User: Which surface of the target does this nanobody cover? The target is an HPr protein of the sugar phosphotransferase system, from Clostridia.

Target sequence: MYCTDIFLPNLEDVKNFVDMTSKYKSLPINLVSDKYVIDAHSIIGIISLDITKPIALKIDSEDVPQSFLVDIEPYIYKNA

Starting nanobody: QVQLVESGGGLVQAGGSLRLSCAASGSSSPMTAMGWYRQAPGKQRDFLAVIKVNGRAMYADSVKGRFTISRDNAKNTAYLQMNSLKVEDTAVYYCAAIRLAPPPEDYWGQGTQVTVSS

The two are predicted to dock like this:
């Protein structure tokens, strides 16, 4: 399982993120906020969450492509 | 059982206006978010606008300033006012809605055709 926190504070970031995840349609990417789990391929689903805060990203797969790990980097929340 | 029914599509001349409606039936509470997409033949579905139950709206840059999304929570209905229409706006327009729940409940309408003639 791959887990990280992402930050998508505006619609442009949400759109760019979903454009990226559309390259990985077979990858089971879930976004988790509080008790809610939504599909990372859904703009309306993501917007329904509180996007002013970091969102947990989880992929229940042993085979996460290296290209995805590169593509996700701009969205990873940095709280250092 | 929630169902989304779009209406208001049709033929309009460039520069004209249309108002689309999307009614969510079968739910006693408002949808968490409602929005609109469109799909032209041979193209991918494009996001246009979304409105949350609290009234906050967000727009794709391609339609910002020309399209306005609104909703009536009592009727569980969303509206898309489309002004200054261009031939490139020709597409099937889809309503989408979500209710946050564990698990989330996603709904799609059947689509309504909008055709803009020059």
């Amino acid at each position: 399982m791959y887990c990280t926190d992402i930050f998508l504070p505006n619609l442009e970031d949400v759109k760019n993120f979903v454009d990226m995840t559309s390259k990985y349609k077979s990858l089971p990417i879930n976004l988790v906020s509080d008790k809610y789990v939504i599909d990372a391929h859904s703009i309306i689903g993501i917007i329904s969450l509180d996007i002013t805060k970091p969102i947990a990203l989880k992929i229940d797969s042993e085979d996460v492509p290296q290209s995805f790990l590169v593509d996700i980097e701009p969205y990873i929340y940095k709280n250092a | 059982q929630v169902q989304l029914v779009e209406s208001g599509g049709g033929l309009v001349q460039a520069g004209g206006s249309l108002r689309l409606s999307c009614a969510a039936s079968g739910s006693s509470s408002p949808m968490t978010a409602m929005g609109w997409y469109r799909q032209a033949p041979g193209k991918q579905r494009d996001f246009l606008a979304v409105i949350k139950v609290n009234g906050r709206a967000m727009y794709a840059d391609s339609v910002k300033g020309r399209f306005t999304i609104s909703r009536d929570n009592a009727k569980n209905t969303a509206y898309l006012q489309m002004n200054s229409l261009k031939v490139e706006d020709t597409a099937v327009y889809y309503c989408a809605a979500i209710r946050l729940a564990p698990p989330p409940e996603d709904y799609w309408g059947q689509g309504t055709q909008v055709t803009v003639s020059s």

Reply: It covers a largely hydrophobic patch formed by the target's helical I43, I44, I47 and S48, flanked by L11 and the strand from Y36 to I38. Numbering is sequential along each chain. Every structure and outcome here is computed, and none is measured.

User: Does A96R/P102I/D106Y make the nanobody less sticky toward the target?

Reply: No, it is predicted to be stickier, and becomes the best design so far. In CDR3, Y106 lies against the target's S42, I44 and G45, where aspartate had no steady contact. R96 and I102 turn glancing contacts into packing, on the target's I44 and K35/Y36 respectively. Burying more surface probably helps, though no mutation is isolated.

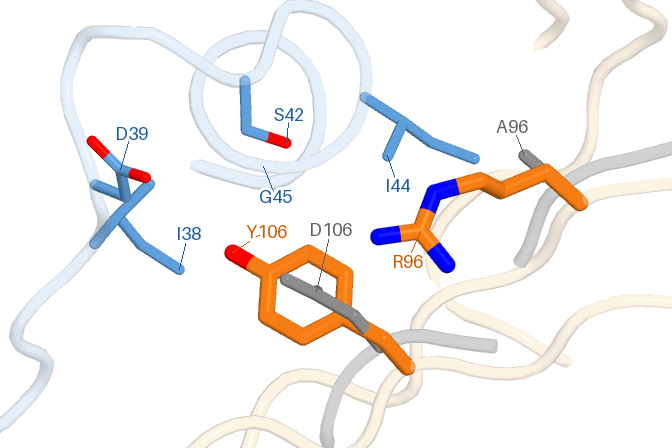
D106Y and A96R near the target's S42, I44 and G45, with old side chains gray, new ones orange and target residues blue. Here and below, any dashes link polar atoms that lie close in one sampled model; the description keeps to bonds found in a majority of the models.

User: Does R56K/A101Q/Y106G hold the target more firmly than that design?

Reply: No, less firmly, by prediction. Glycine has no side chain to replace the tyrosine's packing, a plausible cause. Positions 56 and 101 contribute little contact before or after.

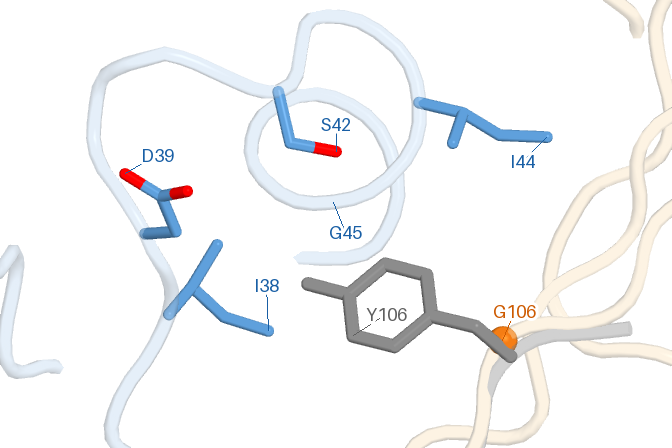
Y106G beside the target's S42, I44 and G45.

User: What is the effect of A33V/R96I/Y106M?

Reply: Negative, in the prediction. V33 in CDR1 adds contacts with the target's I47 and S48, and I96 still meets I44. However, M106 only grazes S42 and I44, perhaps because a flexible chain covers them less well than a flat ring.

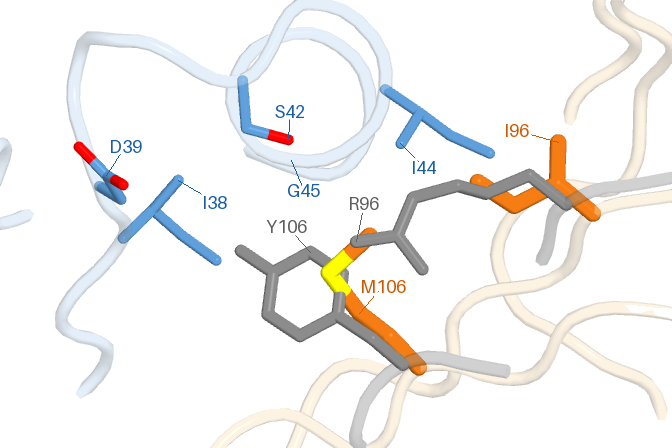
Y106M and R96I near the target's S42 and I44.

User: What verdict would you give K52R/A97V/Y106H?

Reply: Unfavourable; predicted binding goes down. In CDR2, K52 hydrogen-bonds to the target's backbone at I47 and L49, while arginine keeps only the L49 bond. H106 loses the tyrosine's contacts, and position 97 stays marginal. Either loss could matter.

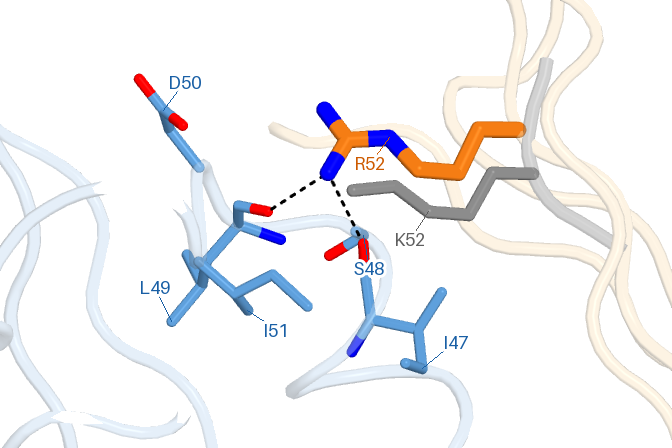
K52R beside the target's I47 and L49.

User: How does R56E/R96A/Y106H compare with the best design so far?

Reply: It matches it closely in predicted affinity and is not carried forward. Positions 96 and 106 lose their packing around the target's I44, while the nanobody's M58 gains contact with I43. The contacts don't readily explain the tie.

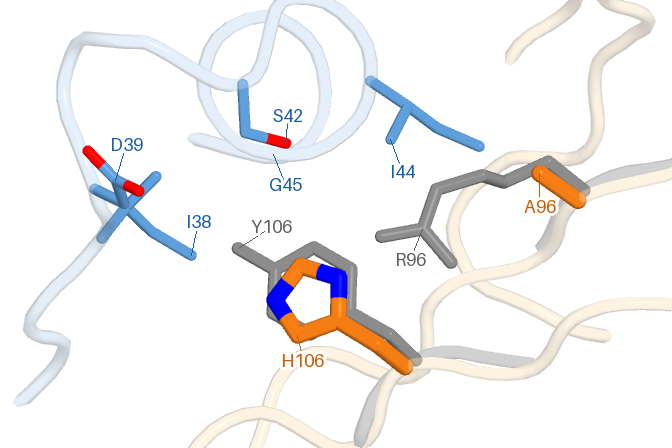
Y106H and R96A near the target's S42 and I44.

User: Does M58V/I98L/L100I make it less sticky?

Reply: No, equally sticky as modelled, so the best design so far stands. V58 adds the target's K15, L98 trades S48 for G45, and I100 trades L49 for I38. These swaps stay hydrophobic, and their effects may cancel.

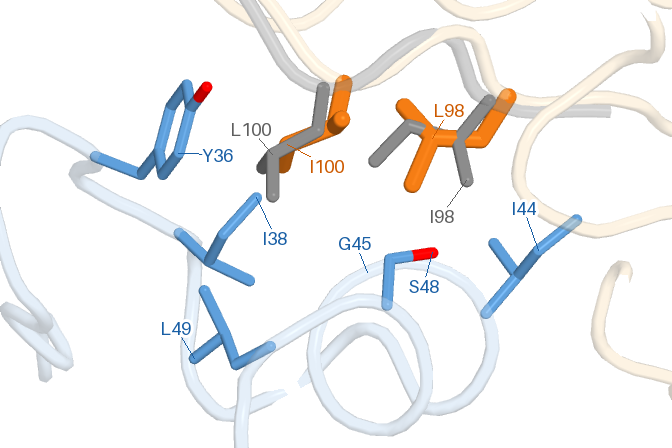
L100I and I98L among the target's Y36, I38, I44 and G45.

User: Is the target held more firmly with R56A/A57I/L100V?

Reply: No, less firmly, in the prediction. L100 in CDR3 spans the target's Y36 and L49, but the shorter valine reaches only Y36. A56 has no steady contact, and I57 merely brushes the target's L11.

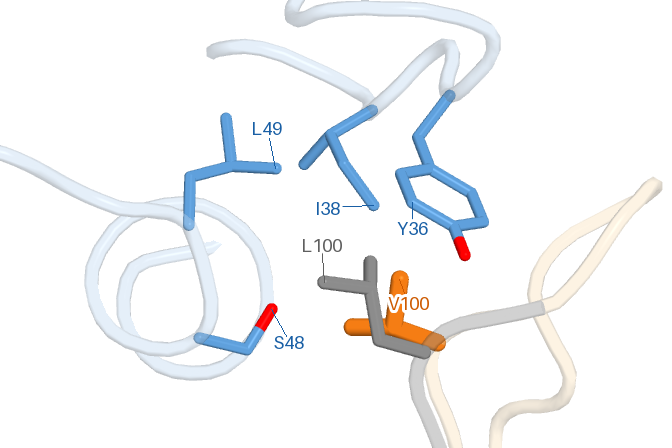
L100V beside the target's Y36 and L49.

User: What is the effect of R56N/M58D/A97L?

Reply: Negative, and strongly so: no reliable complex is predicted. M58 rests on the target's L11, where a charged aspartate could be costly to bury. The other two positions had only light contacts, but cannot be ruled out.

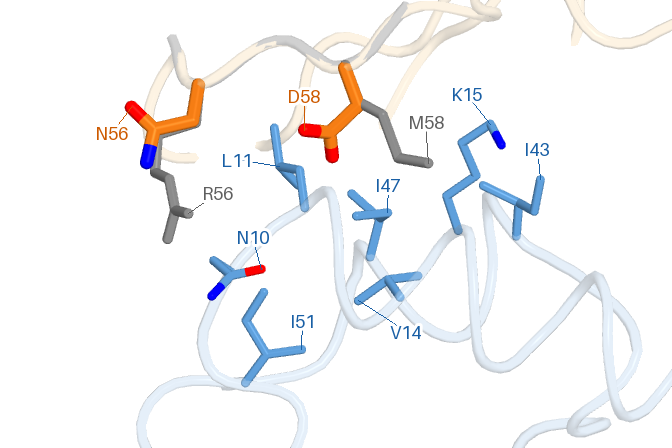
M58D and R56N near the target's L11 and I51, with the variant laid onto the earlier design's pose.

User: Your verdict on L100M/A101Y/P104F?

Reply: Unfavourable; predicted binding drops sharply. F104 extends proline's contact with the target's I38 to Y36, G45 and L49, M100 trades L49 for S48, and Y101 stays peripheral. Yet the nanobody's T32 and I98 both lose S48, so the added bulk may displace its neighbours.

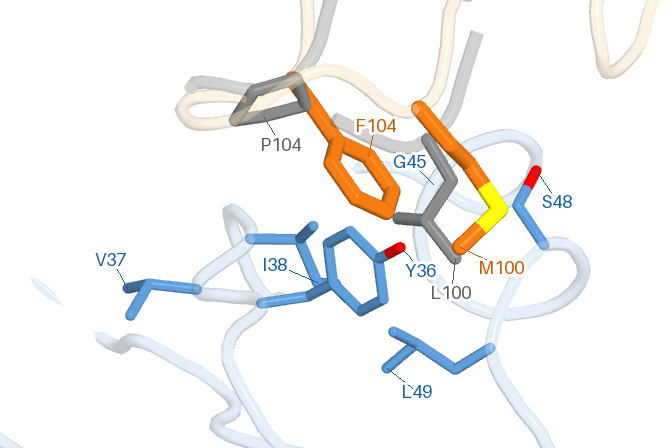
P104F and L100M among the target's Y36, I38, S48 and L49.

User: How does A33L/A101V/Y106F compare in affinity?

Reply: It is predicted to fall far short, with no dependable binding position. A33 sits against the target's I44, where leucine may not fit, and F106 lacks tyrosine's hydroxyl. The cause remains unresolved.

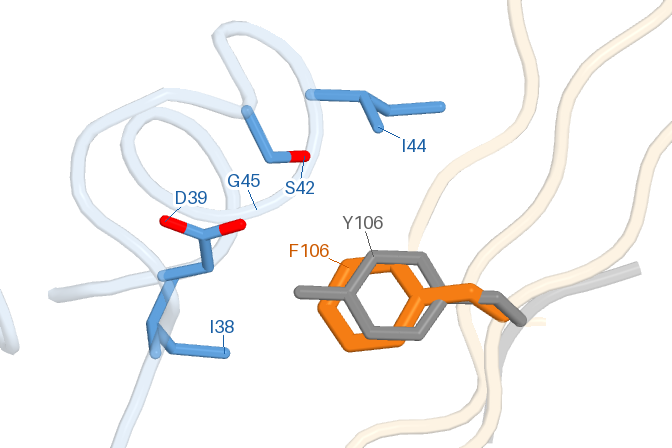
Y106F near the target's S42, I44 and G45.

User: Does V50I/K52L/L100F make it less sticky?

Reply: Yes, far less sticky by prediction, and the docking becomes uncertain. Leucine cannot make K52's side-chain hydrogen bonds to the target's backbone. The other mutations enlarge residues already against the target's I44/I47 and Y36/L49, which may crowd them.

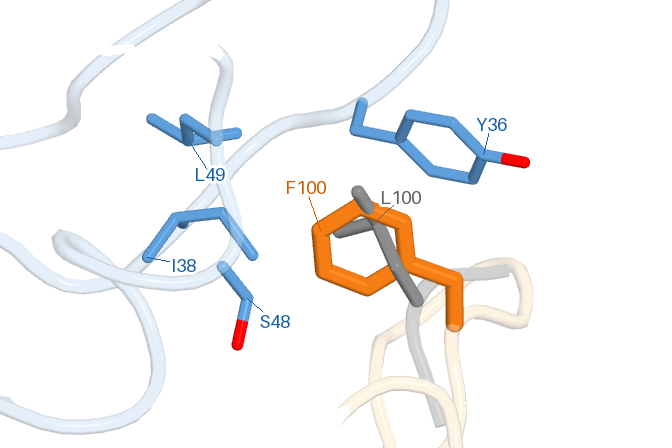
L100F near the target's Y36 and L49.

User: Does L100V alone hold the target more firmly?

Reply: No, less firmly, as computed. It again keeps the target's Y36 and loses L49. With the mutation isolated, valine appears too short to reach a second hydrophobic partner.

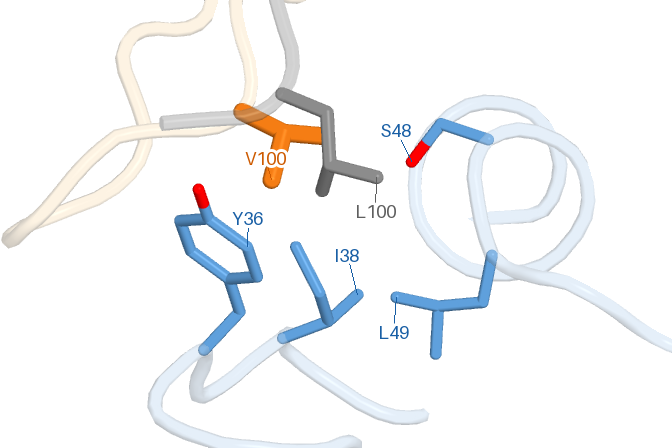
L100V alone, beside the target's Y36 and L49.

User: What does P104D do?

Reply: Negative, in the prediction. Both residues touch the target's I38, so no partner is lost. Aspartate probably suffers from placing a charge against a hydrophobic side chain, or from losing proline's restraint on CDR3.

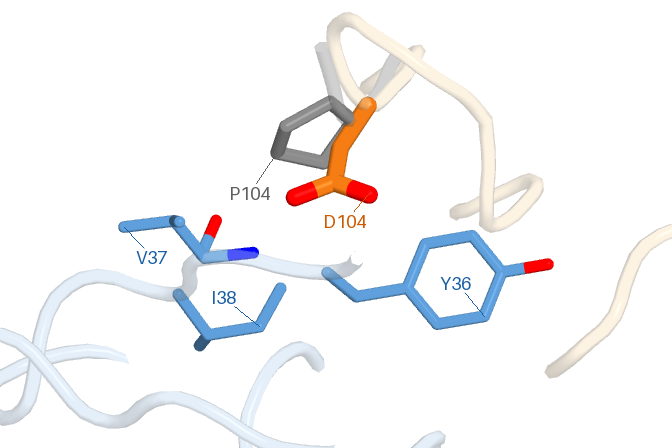
P104D beside the target's I38.

User: What is the verdict on T32Y?

Reply: Unfavourable; predicted binding falls steeply, leaving no trustworthy complex. The small T32 in CDR1 sits against the target's S48, and there is probably no room for a ring.

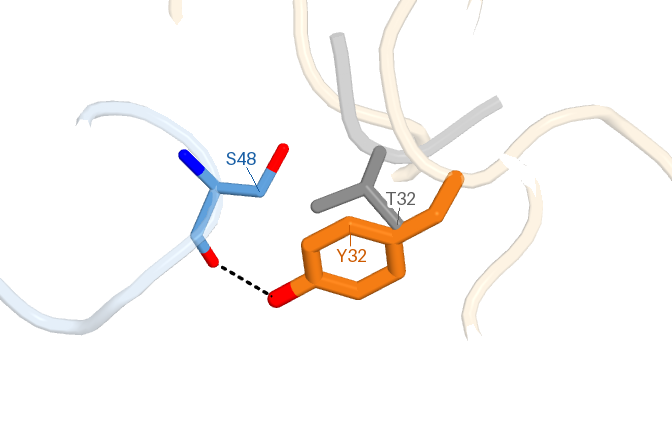
T32Y beside the target's S48.

User: How does A33W/I102Y/Y106L compare with the best design so far?

Reply: It falls far short in predicted affinity, with no convincing placement. Tryptophan may be too large against the target's I44. The other mutations alter residues touching the target's K35/Y36 and S42/I44/G45, so the blame cannot be assigned.

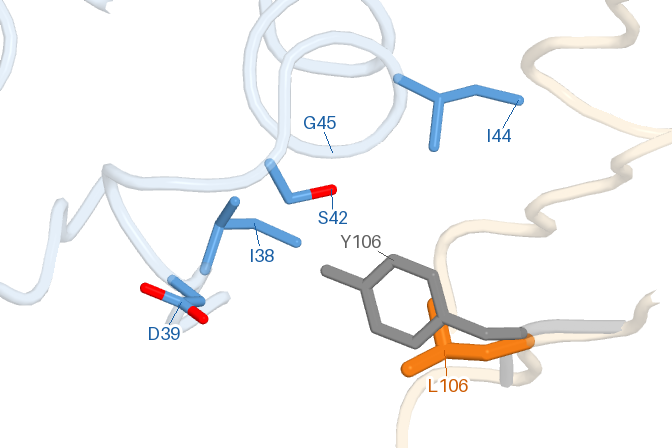
Y106L near the target's S42, I44 and G45, with the variant laid onto the earlier design's pose.

User: Does M58V alone make it less sticky?

Reply: No, it is predicted to be stickier, and becomes the best design so far. Methionine packs on the target's L11, while valine meets L11, K15 and I47. A compact, branched side chain seems to seat better here.

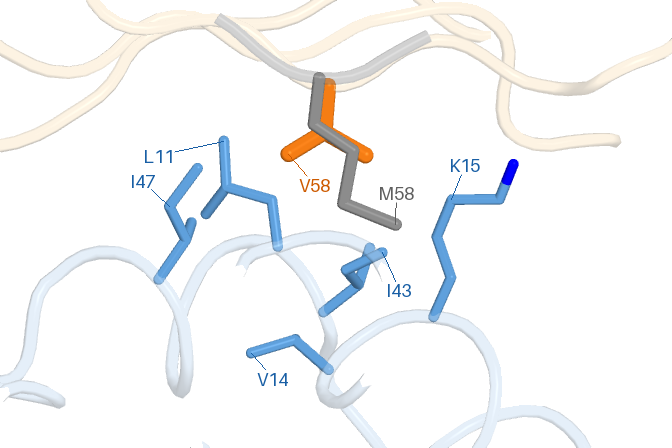
M58V among the target's L11, K15 and I47.

User: Does adding K52R/R56E/I98F hold the target more firmly still?

Reply: Yes, more firmly by prediction, making this the best design so far. F98 keeps isoleucine's contacts with the target's I44 and S48 and adds I38 and G45. R52 keeps the backbone bond to I47 and adds L11, while E56 stays marginal. The nanobody's K64 also gains a salt bridge with the target's E12. The ring plausibly fills the patch better, but the credit cannot be separated.

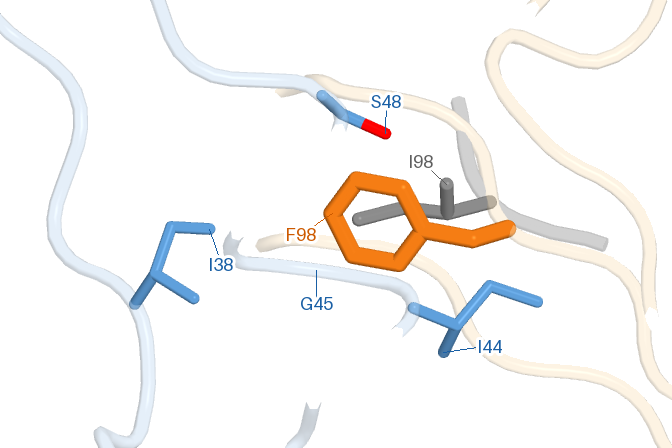
I98F among the target's I38, I44, G45 and S48.

User: What is the effect of Y59L/A97V/L100Y?

Reply: Negative, by a large predicted margin. L100 now bridges the target's Y36 and I38, whereas tyrosine keeps only Y36 and may be too bulky. Positions 59 and 97 touch only lightly either way.

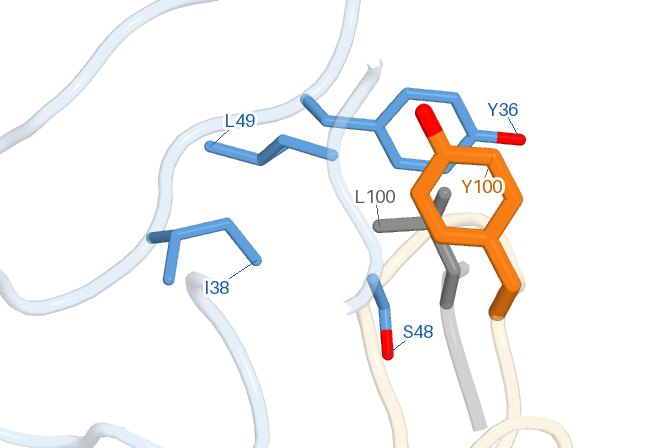
L100Y beside the target's Y36 and I38.

User: And your verdict on F98P?

Reply: Unfavourable; predicted binding goes far down. Proline loses the target's I38 and G45, and the nanobody's T32, A33 and V50 each lose a contact too. Removing the ring probably leaves a gap, and proline may also distort CDR3.

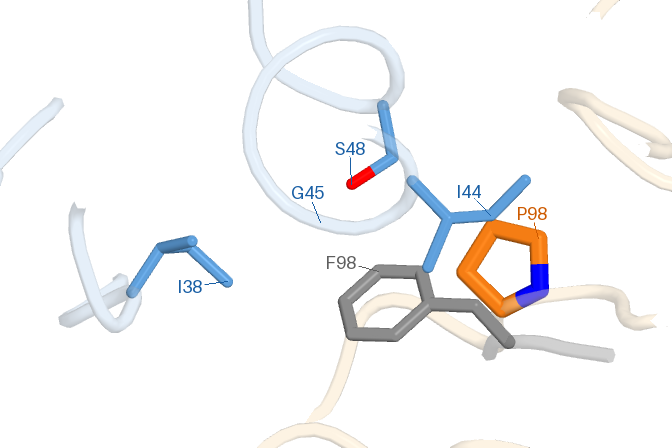
F98P among the target's I38, I44, G45 and S48.

User: Which design is best overall?

Reply: The one combining A96R/P102I/D106Y, M58V and K52R/R56E/I98F. It is predicted to bind far better than the start, with a confidently modelled interface.

Final nanobody: QVQLVESGGGLVQAGGSLRLSCAASGSSSPMTAMGWYRQAPGKQRDFLAVIRVNGEAVYADSVKGRFTISRDNAKNTAYLQMNSLKVEDTAVYYCRAFRLAIPPEYYWGQGTQVTVSS

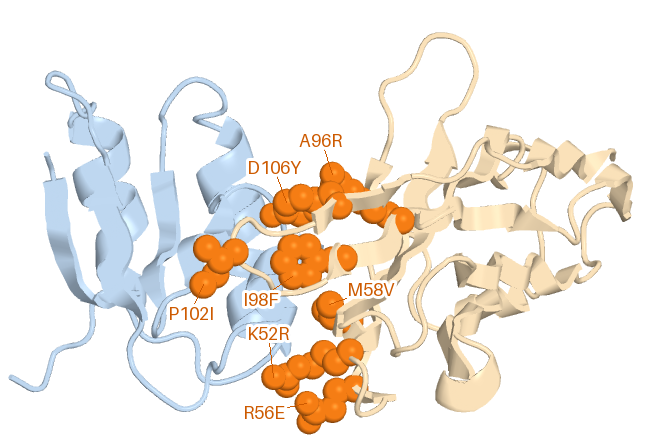
The final complex, with the target pale blue, the nanobody pale orange and side chains that differ from the start as orange spheres.

User: What does this target want from a binder?

Reply: The predictions favour close hydrophobic cover of the target's I44 and its neighbours, supplied by the nanobody's A33, V50, R96, F98 and Y106. Along the target's strand, they favour leucine at nanobody position 100 and proline at 104, with I102 alongside. In CDR2, they favour a compact valine at 58 and retain a long hydrogen-bond donor at 52 for the target's I47 backbone. At the rim, the nanobody's D61 and K64 pair with the target's K15 and E12.

The predictions disfavour a ring at 32, valine at 100, proline at 98 and aspartate at 104, each tested alone. From combined mutations, they more tentatively warn against bulk at 33, rings at 100, aspartate at 58 and replacing Y106.